A nanobody against a strand-and-loop face of a bacterial sorting domain

The surface that this binder covers is a patch of neighbouring strands edged by a loop. The strands offer a mix of charged, aromatic and greasy side chains, while the loop offers small residues and exposed backbone. The target is a secretion system C-terminal sorting domain-containing protein from Tannerella serpentiformis, and the binder is a nanobody. Everything said here about structure and binding is computed, not measured, so whether any of these designs really binds is unknown.

Target sequence: MLRGASEDQIDQTAPQLEAASIRVWAHEGVLYIESDRRTRAEVYTRSGALYKRIDVAEGQTREPLAEGFYVVVIDGKTHKVVVK
Starting nanobody: QVQLQESGGGLVQAGGSLRLSCAASGRTSSIRGMGWFRQAPGKEREFVATINKVIDLTYYTDSVKGRFTISRDNAKNTVYLQMNSLKPDDTAVYYCAALVNPYRPLTDVTSFDYWGQGTQVTVSS

Structure prediction before any mutation:
């Protein structure tokens, strides 16, 4: 269904094609990770201890977490989140 | 194995400053955190300041916040403790420590697997 245009329609004049992206946020006790690829996340607590590793699928991943401050590391990048 | 070498201790008057250094060697790629603990005569070894190498967060015991700063030089596998506004109560042997188990907290002495020999810091009135 999602193939609305030919693969041959790549525009050579638009070098601003979006790179792969990962978004991390929290809402109502749940950590969300939106990823354009399969990867792995590491979740660190406020004390600096690794709390868990999460397998991240392409699309949205949801992980319930206790309230607190966390640092989520994905593909070498850190994301500070507060889970309420 | 990891080896740790402290330097920079000494005698200083209250209100003065001192900078400690700790160089790590050996299997340094396994190190997840490093920092400083101290032990005064007759006391248990206590947490002073540590840094998580993966997320670059630093931790300080309350009595040193605002006076001590931990930093690192990744190229040299070295951590530093800049100690300002020193007080007689800061007198202790200061130990560098390294943590390799990522599931352990950075503020607990029992989390750390490797230790230096210690360097004496003496703060006179």
């Amino acid at each position: 269904m999602l193939r609305g245009a030919s693969e041959d329609q790549i525009d050579q004049t638009a070098p601003q094609l979006e790179a792969a992206s990962i978004r991390v946020w929290a809402h109502e006790g749940v950590l969300y990770i939106e990823s354009d690829r399969r990867t792995r996340a590491e979740v660190y607590t406020r004390s600096g201890a690794l709390y868990k590793r999460i397998d991240v699928a392409e699309g949205q991943t949801r992980e319930p977490l206790a309230e607190g401050f966390y640092v989520v590391v994905i593909d070498g990048k850190t994301h500070k989140v507060v889970v309420k | 194995q990891v080896q740790l070498q402290e330097s920079g201790g000494g005698l200083v008057q209250a209100g003065g400053s001192l900078r400690l250094s700790c160089a790590a060697s050996g299997r340094t790629s396994s190190i997840r955190g490093m920092g400083w603990f101290r032990q005064a005569p007759g006391k248990e070894r206590e947490f002073v300041a540590t840094i998580n190498k993966v997320i670059d967060l630093t931790y300080y015991t309350d009595s040193v916040k605002g006076r001590f700063t931990i930093s690192r030089d990744n190229a040299k596998n070295t951590v530093y403790l800049q100690m300002n506004s020193l007080k007689p109560d800061d007198t202790a042997v200061y130990y560098c420590a390294a943590l390799v188990n990522p599931y352990r907290p950075l503020t607990d002495v029992t989390s750390f697997d490797y230790w230096g020999q210690g360097t004496q810091v003496t703060v006179s009135s």

Residues are numbered sequentially along each chain, not by an antibody scheme. On the target, the strands contribute Glu42, Tyr44, Arg53, Val71 and Thr78, and the loop contributes Arg46, Ser47, Gly48 and Leu50. The starting nanobody meets them with all three of its CDR loops. Each round below tries a swap on the best design so far, called the baseline.

What happens when Tyr103, in the binder's CDR3, becomes asparagine? Tyr103Asn scores below the baseline, which stays as it was. The tyrosine packs against the target's Leu50 and hydrogen-bonds to its Arg53. Asparagine is shorter and has no aromatic ring, and the model does not place it with confidence. With no new contacts to read, the reason stays open.

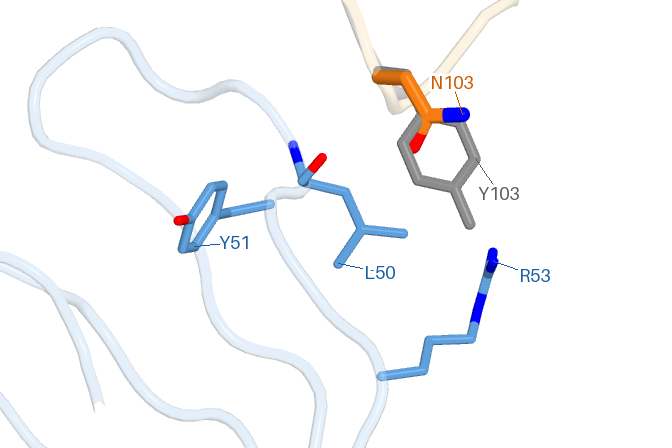
Close-up of Tyr103Asn, with the old side chain in gray, the new one in orange, and the target's Leu50, Tyr51 and Arg53 in blue. The close-ups each come from a single predicted structure, whose polar contacts are dashed; the discussion ignores those that don't recur across predictions.

Next door in CDR3 is Pro102. Can glycine stand in for it? With Pro102Gly, predicted affinity is far lower, and the baseline is kept. The proline packs on the target's Leu50 and also pairs with it backbone to backbone. The variant has no reliable modelled position, but glycine has no side chain to pack and is far more flexible, which probably hurts here.

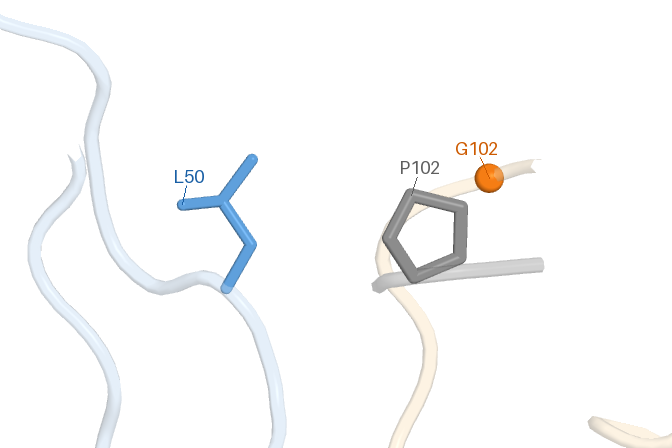
Close-up of Pro102Gly beside the target's Leu50.

Thr107, also in CDR3, makes no steady contact with the target. What does a tyrosine do in its place? Thr107Tyr scores above the baseline and becomes the new one. The tyrosine now packs against the target's Ser47. A likely reason is size: the larger, aromatic side chain covers loop surface that threonine leaves alone.

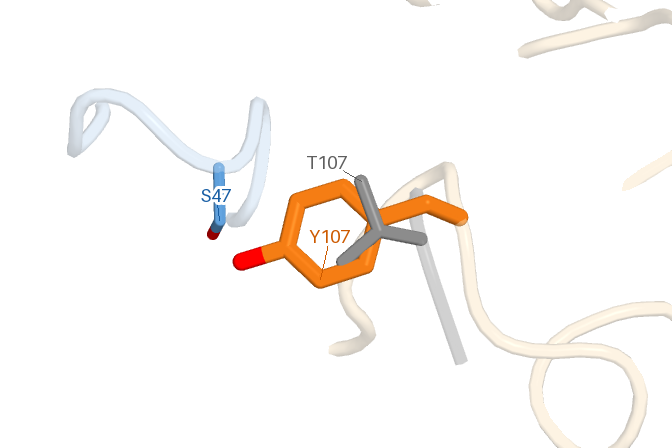
Close-up of Thr107Tyr beside the target's Ser47.

How does the binder take two positive charges at once, Tyr59Arg in CDR2 and Tyr103Lys in CDR3? The pair scores far below the baseline, which does not change. Tyr59 hydrogen-bonds to the backbone of the target's Arg46 and Gly48 and packs on Ser47, while Tyr103 touches Leu50 and Arg53. Neither new side chain can be placed with confidence. Losing two tyrosine side chains may be the cause, but this round cannot say which swap matters more.

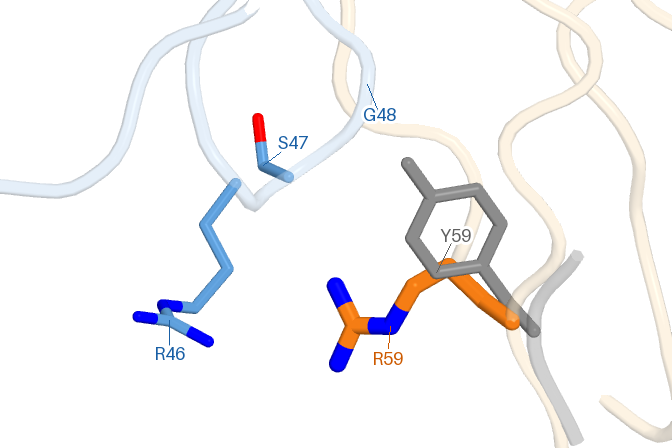
Close-up of Tyr59Arg beside the target's Arg46, Ser47 and Gly48.

Another double swap: Val54Ile in CDR2 with Leu106Arg in CDR3. Does a little more grease offset a new charge? Predicted affinity drops a long way, and the baseline stands. Val54 packs on the target's Tyr44. Leu106 packs on Gly48 and pairs backbone to backbone with Ser47. The model offers no trustworthy placement for either replacement. Arginine's bulk and charge may suit leucine's place poorly, but the two effects cannot be separated here.

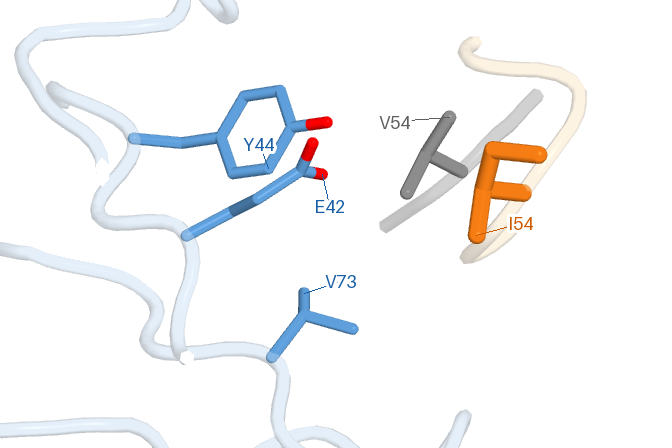
Close-up of Val54Ile near the target's Glu42, Tyr44 and Val73, with the variant laid onto the earlier design's pose.

What if Leu106 becomes threonine instead, while Asp56 in CDR2 becomes glutamate? Asp56Glu with Leu106Thr scores above the baseline, so both swaps are carried forward. Thr106 keeps the backbone pairing with the target's Ser47, and its side chain adds a hydrogen bond to that residue's backbone. Glu56 only grazes Thr78, where Asp56 had no steady contact. Elsewhere, the binder's Ile55 now packs on Gly48, Tyr59 gains a hydrogen bond to the backbone of Ser47, and Arg32 no longer crowds the like-charged Arg53. Threonine's polar group plausibly helps beside exposed backbone, though the credit is shared.

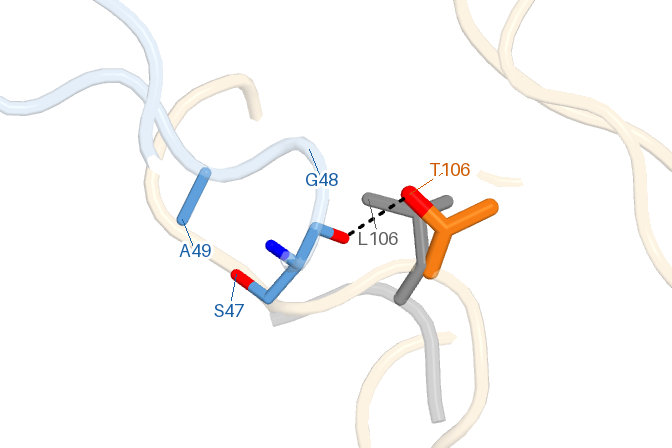
Close-up of Leu106Thr beside the target's Ser47, Gly48 and Ala49.

Does position 106 need threonine's polar group, or only its branched shape? Thr106Ile tests this, and it scores below the baseline, which is retained. Isoleucine keeps the backbone pairing with the target's Ser47 but loses the side chain's hydrogen bond, since it has no polar group to make one. Two neighbours also lose contacts: Ile55 its packing on Gly48, and Tyr59 its hydrogen bond to the backbone of Ser47. The missing polar group is the likeliest reason.

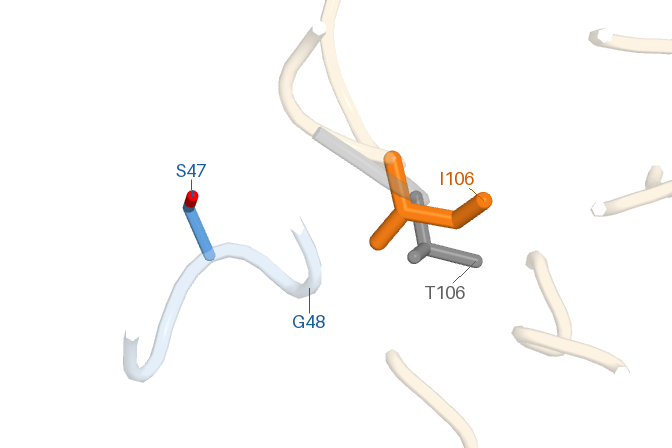
Close-up of Thr106Ile beside the target's Ser47 and Gly48.

Leu57, in CDR2, has the target's Arg46, Phe69, Val71 and Lys80 around it. Will it accept arginine? Leu57Arg comes out level with the baseline, which is not replaced. The leucine touches those four residues only lightly, while the arginine sits close to Arg46, which has the same charge. Perhaps so light a contact leaves little to lose, but the contacts do not show what offsets the nearby like charge.

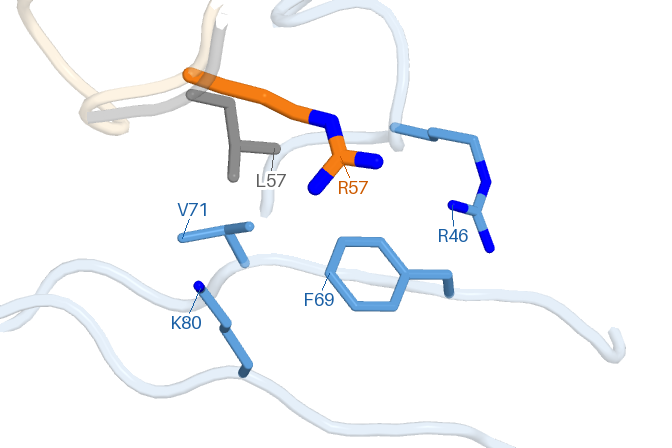
Close-up of Leu57Arg near the target's Arg46, Phe69, Val71 and Lys80.

Could a rigid proline replace Tyr59 in CDR2? For Tyr59Pro, predicted affinity is far lower, and the baseline remains. In the baseline, the tyrosine hydrogen-bonds to the backbone of the target's Arg46, Ser47 and Gly48 and packs on Ser47. The proline has no dependable pose. Its side chain has neither a hydroxyl nor an aromatic ring, so it probably cannot replace either kind of contact.

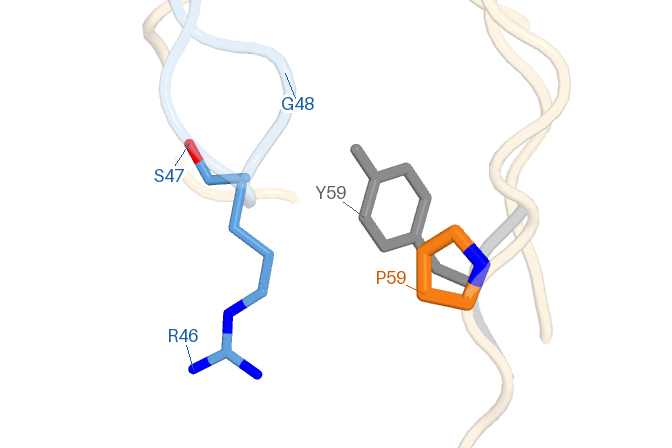
Close-up of Tyr59Pro beside the target's Arg46, Ser47 and Gly48, with the variant laid onto the earlier design's pose.

Ile55, in CDR2, faces the strands. What does trimming it by one carbon, to valine, do? Ile55Val scores above the baseline and takes its place. Valine packs on the same target residues as isoleucine did: Tyr44, Gly48 and Val71. The change shows up next door, where the binder's Glu56 now hydrogen-bonds to Thr78 and packs on it. The smaller side chain may give the glutamate room to settle.

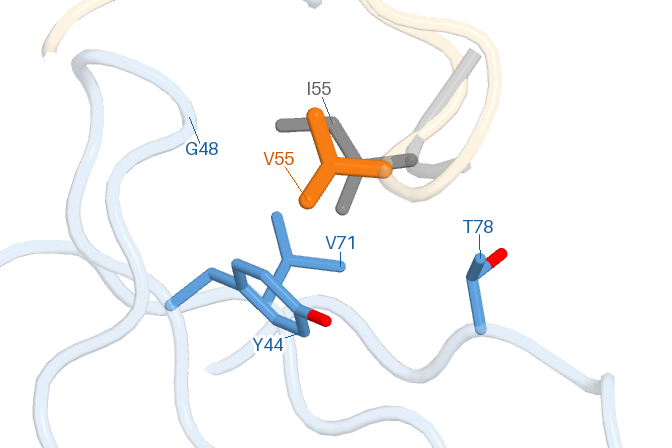
Close-up of Ile55Val beside the target's Tyr44, Gly48, Val71 and Thr78, with the old binder laid onto the new pose.

Arg32 is the CDR1 contact. Is glutamine, polar but uncharged, an adequate substitute? Arg32Gln scores below the baseline, which holds. The arginine hydrogen-bonds to the target's Tyr44, whereas the glutamine only brushes Tyr44 and Gly48. The binder's Val55 also stops packing on Gly48. Glutamine is shorter and has no charge, so it may simply be a weaker partner for this spot.

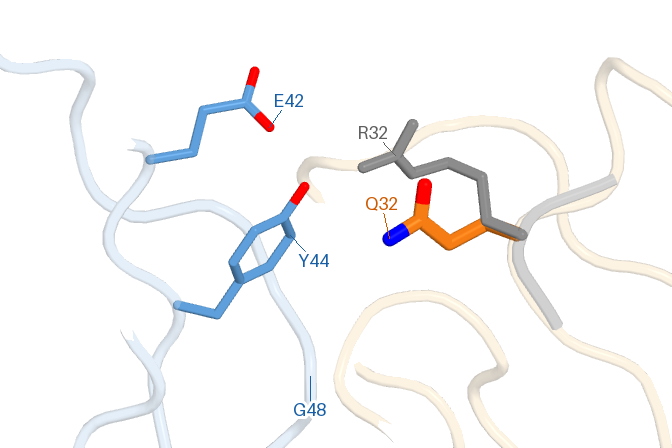
Close-up of Arg32Gln near the target's Glu42, Tyr44 and Gly48.

Lys53, in CDR2, has no steady contact with the target. Does a large aromatic side chain find one? Lys53Trp scores about level with the baseline, which is kept. The tryptophan makes no steady contact either, so the interface probably does not register the swap.

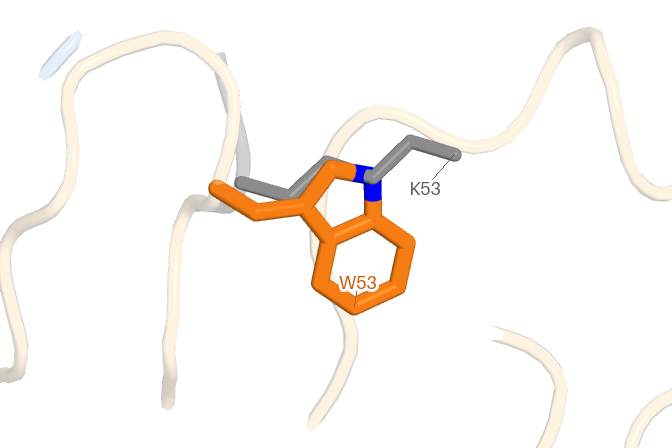
Close-up of Lys53Trp, with no target residue close enough to be drawn.

And Thr110, in CDR3, which also has no steady contact: does serine change anything? With Thr110Ser, predicted affinity is essentially unchanged, and the baseline stays. Serine has no steady contact with the target either. The swap is small and away from the interface, which fits the result.

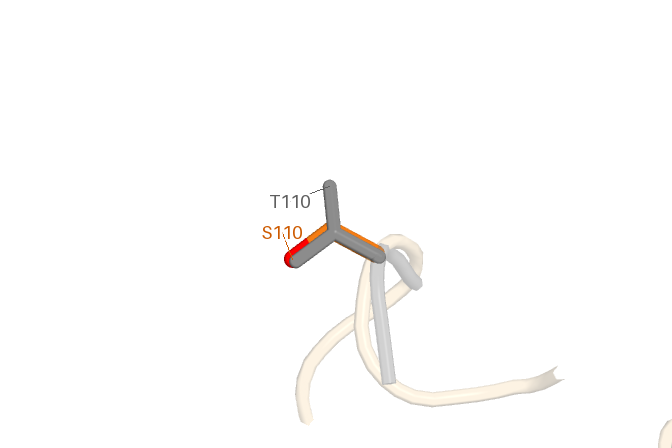
Close-up of Thr110Ser, with no target residue close enough to be drawn.

Now Thr110Ser is paired with Tyr103Glu, which puts a negative charge near the target's Arg53. What comes of it? The pair scores about the same as the baseline, and neither swap is adopted. Tyr103 gives up its packing on Leu50 and its hydrogen bond to Arg53, and the glutamate barely meets Ala49 and Leu50. The binder's Asn52 also loses its hydrogen bond to the backbone of Gly48. These losses would suggest a lower score, so the contacts do not explain the tie.

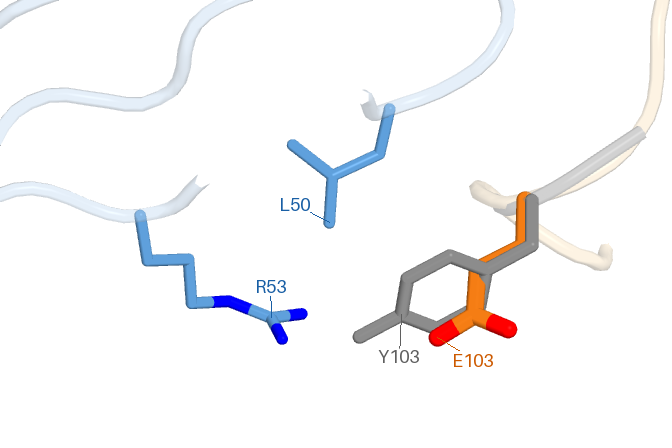
Close-up of Tyr103Glu near the target's Leu50 and Arg53.

Val54, in CDR2, is similar in size to asparagine. Does a polar side chain serve there? Val54Asn scores far below the baseline, which is unchanged. The valine packs on the target's Tyr44, and the asparagine has no confident placement. A polar group is probably a poor replacement for a greasy one against that aromatic ring.

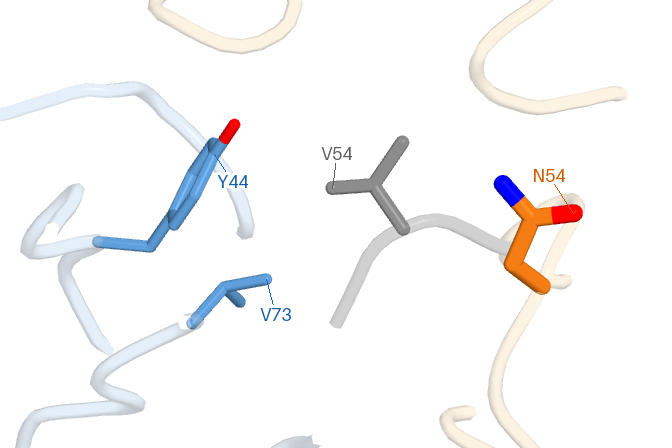
Close-up of Val54Asn near the target's Tyr44 and Val73, with the variant laid onto the earlier design's pose.

What does Tyr59Arg do without a partner swap? Predicted affinity is again far lower, and the baseline survives. The tyrosine's packing on the target's Ser47 and its hydrogen bonds to the backbone of Arg46, Ser47 and Gly48 have no confident replacement. On this baseline, the swap is damaging by itself. As with proline, the loss of tyrosine's ring and hydroxyl is a reasonable explanation.

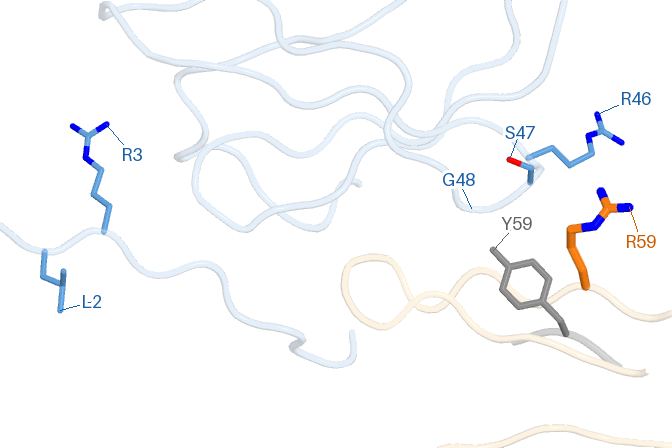
Close-up of Tyr59Arg near the target's Leu2, Arg3, Arg46, Ser47 and Gly48.

Arg104, in CDR3, lightly touches the target's Gly48 and Ala49. Would tryptophan make more of the spot? Arg104Trp scores far below the baseline, which stays in place. The tryptophan cannot be positioned reliably. Its bulky, rigid ring system may not fit, but such light contacts do not account for so large a drop.

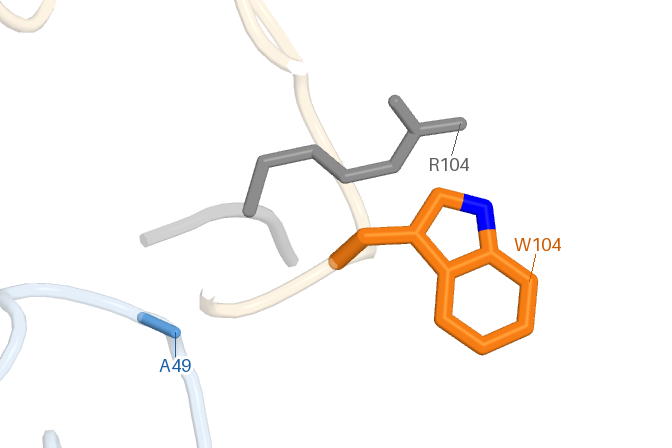
Close-up of Arg104Trp near the target's Ala49, with the variant laid onto the earlier design's pose.

The overall best is therefore the design carrying Thr107Tyr, Asp56Glu, Leu106Thr and Ile55Val. It scores far above the starting nanobody, and its interface is modelled with confidence.

Final nanobody: QVQLQESGGGLVQAGGSLRLSCAASGRTSSIRGMGWFRQAPGKEREFVATINKVVELTYYTDSVKGRFTISRDNAKNTVYLQMNSLKPDDTAVYYCAALVNPYRPTYDVTSFDYWGQGTQVTVSS

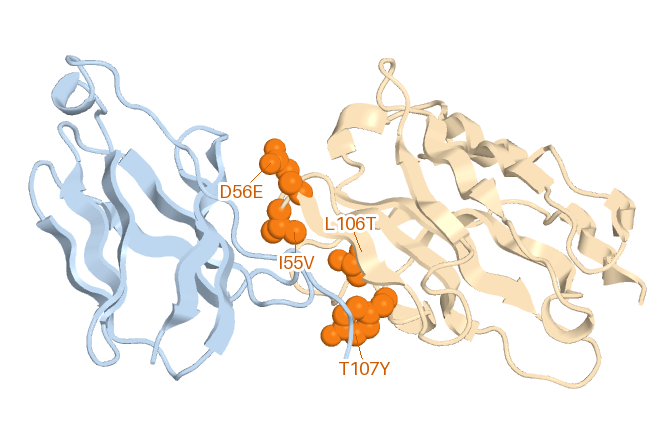
The whole final complex, with the target in pale blue, the binder in pale orange, and the side chains that differ from the start as orange spheres.

What does this target want from a binder? Along its loop, the predictions favor side chains that can hydrogen-bond to exposed backbone. Tyr59 is the clearest case, since arginine and proline both score far lower. At 106, threonine beats isoleucine directly, though its gain over leucine came together with Glu56. Tyr107 adds aromatic cover over the target's Ser47, and Pro102 is much preferred to glycine beside Leu50.

Against the strands, the predictions favor compact, greasy side chains: valine at 55 rather than isoleucine, and valine at 54 rather than asparagine. Isoleucine at 54 was tried only alongside Arg106, so it remains unresolved. Arg32 does better than glutamine near Tyr44, and Glu56 has a modelled partner in Thr78.

Other positions are looser or less clear. Lys53, Leu57 and Thr110 each accept the one replacement tried alone. Position 103 is puzzling: asparagine scores lower, yet glutamate, paired with the neutral Thr110Ser, holds level. The changes to avoid are losing Tyr59, putting glycine at 102 or a polar side chain at 54, and forcing tryptophan in at 104.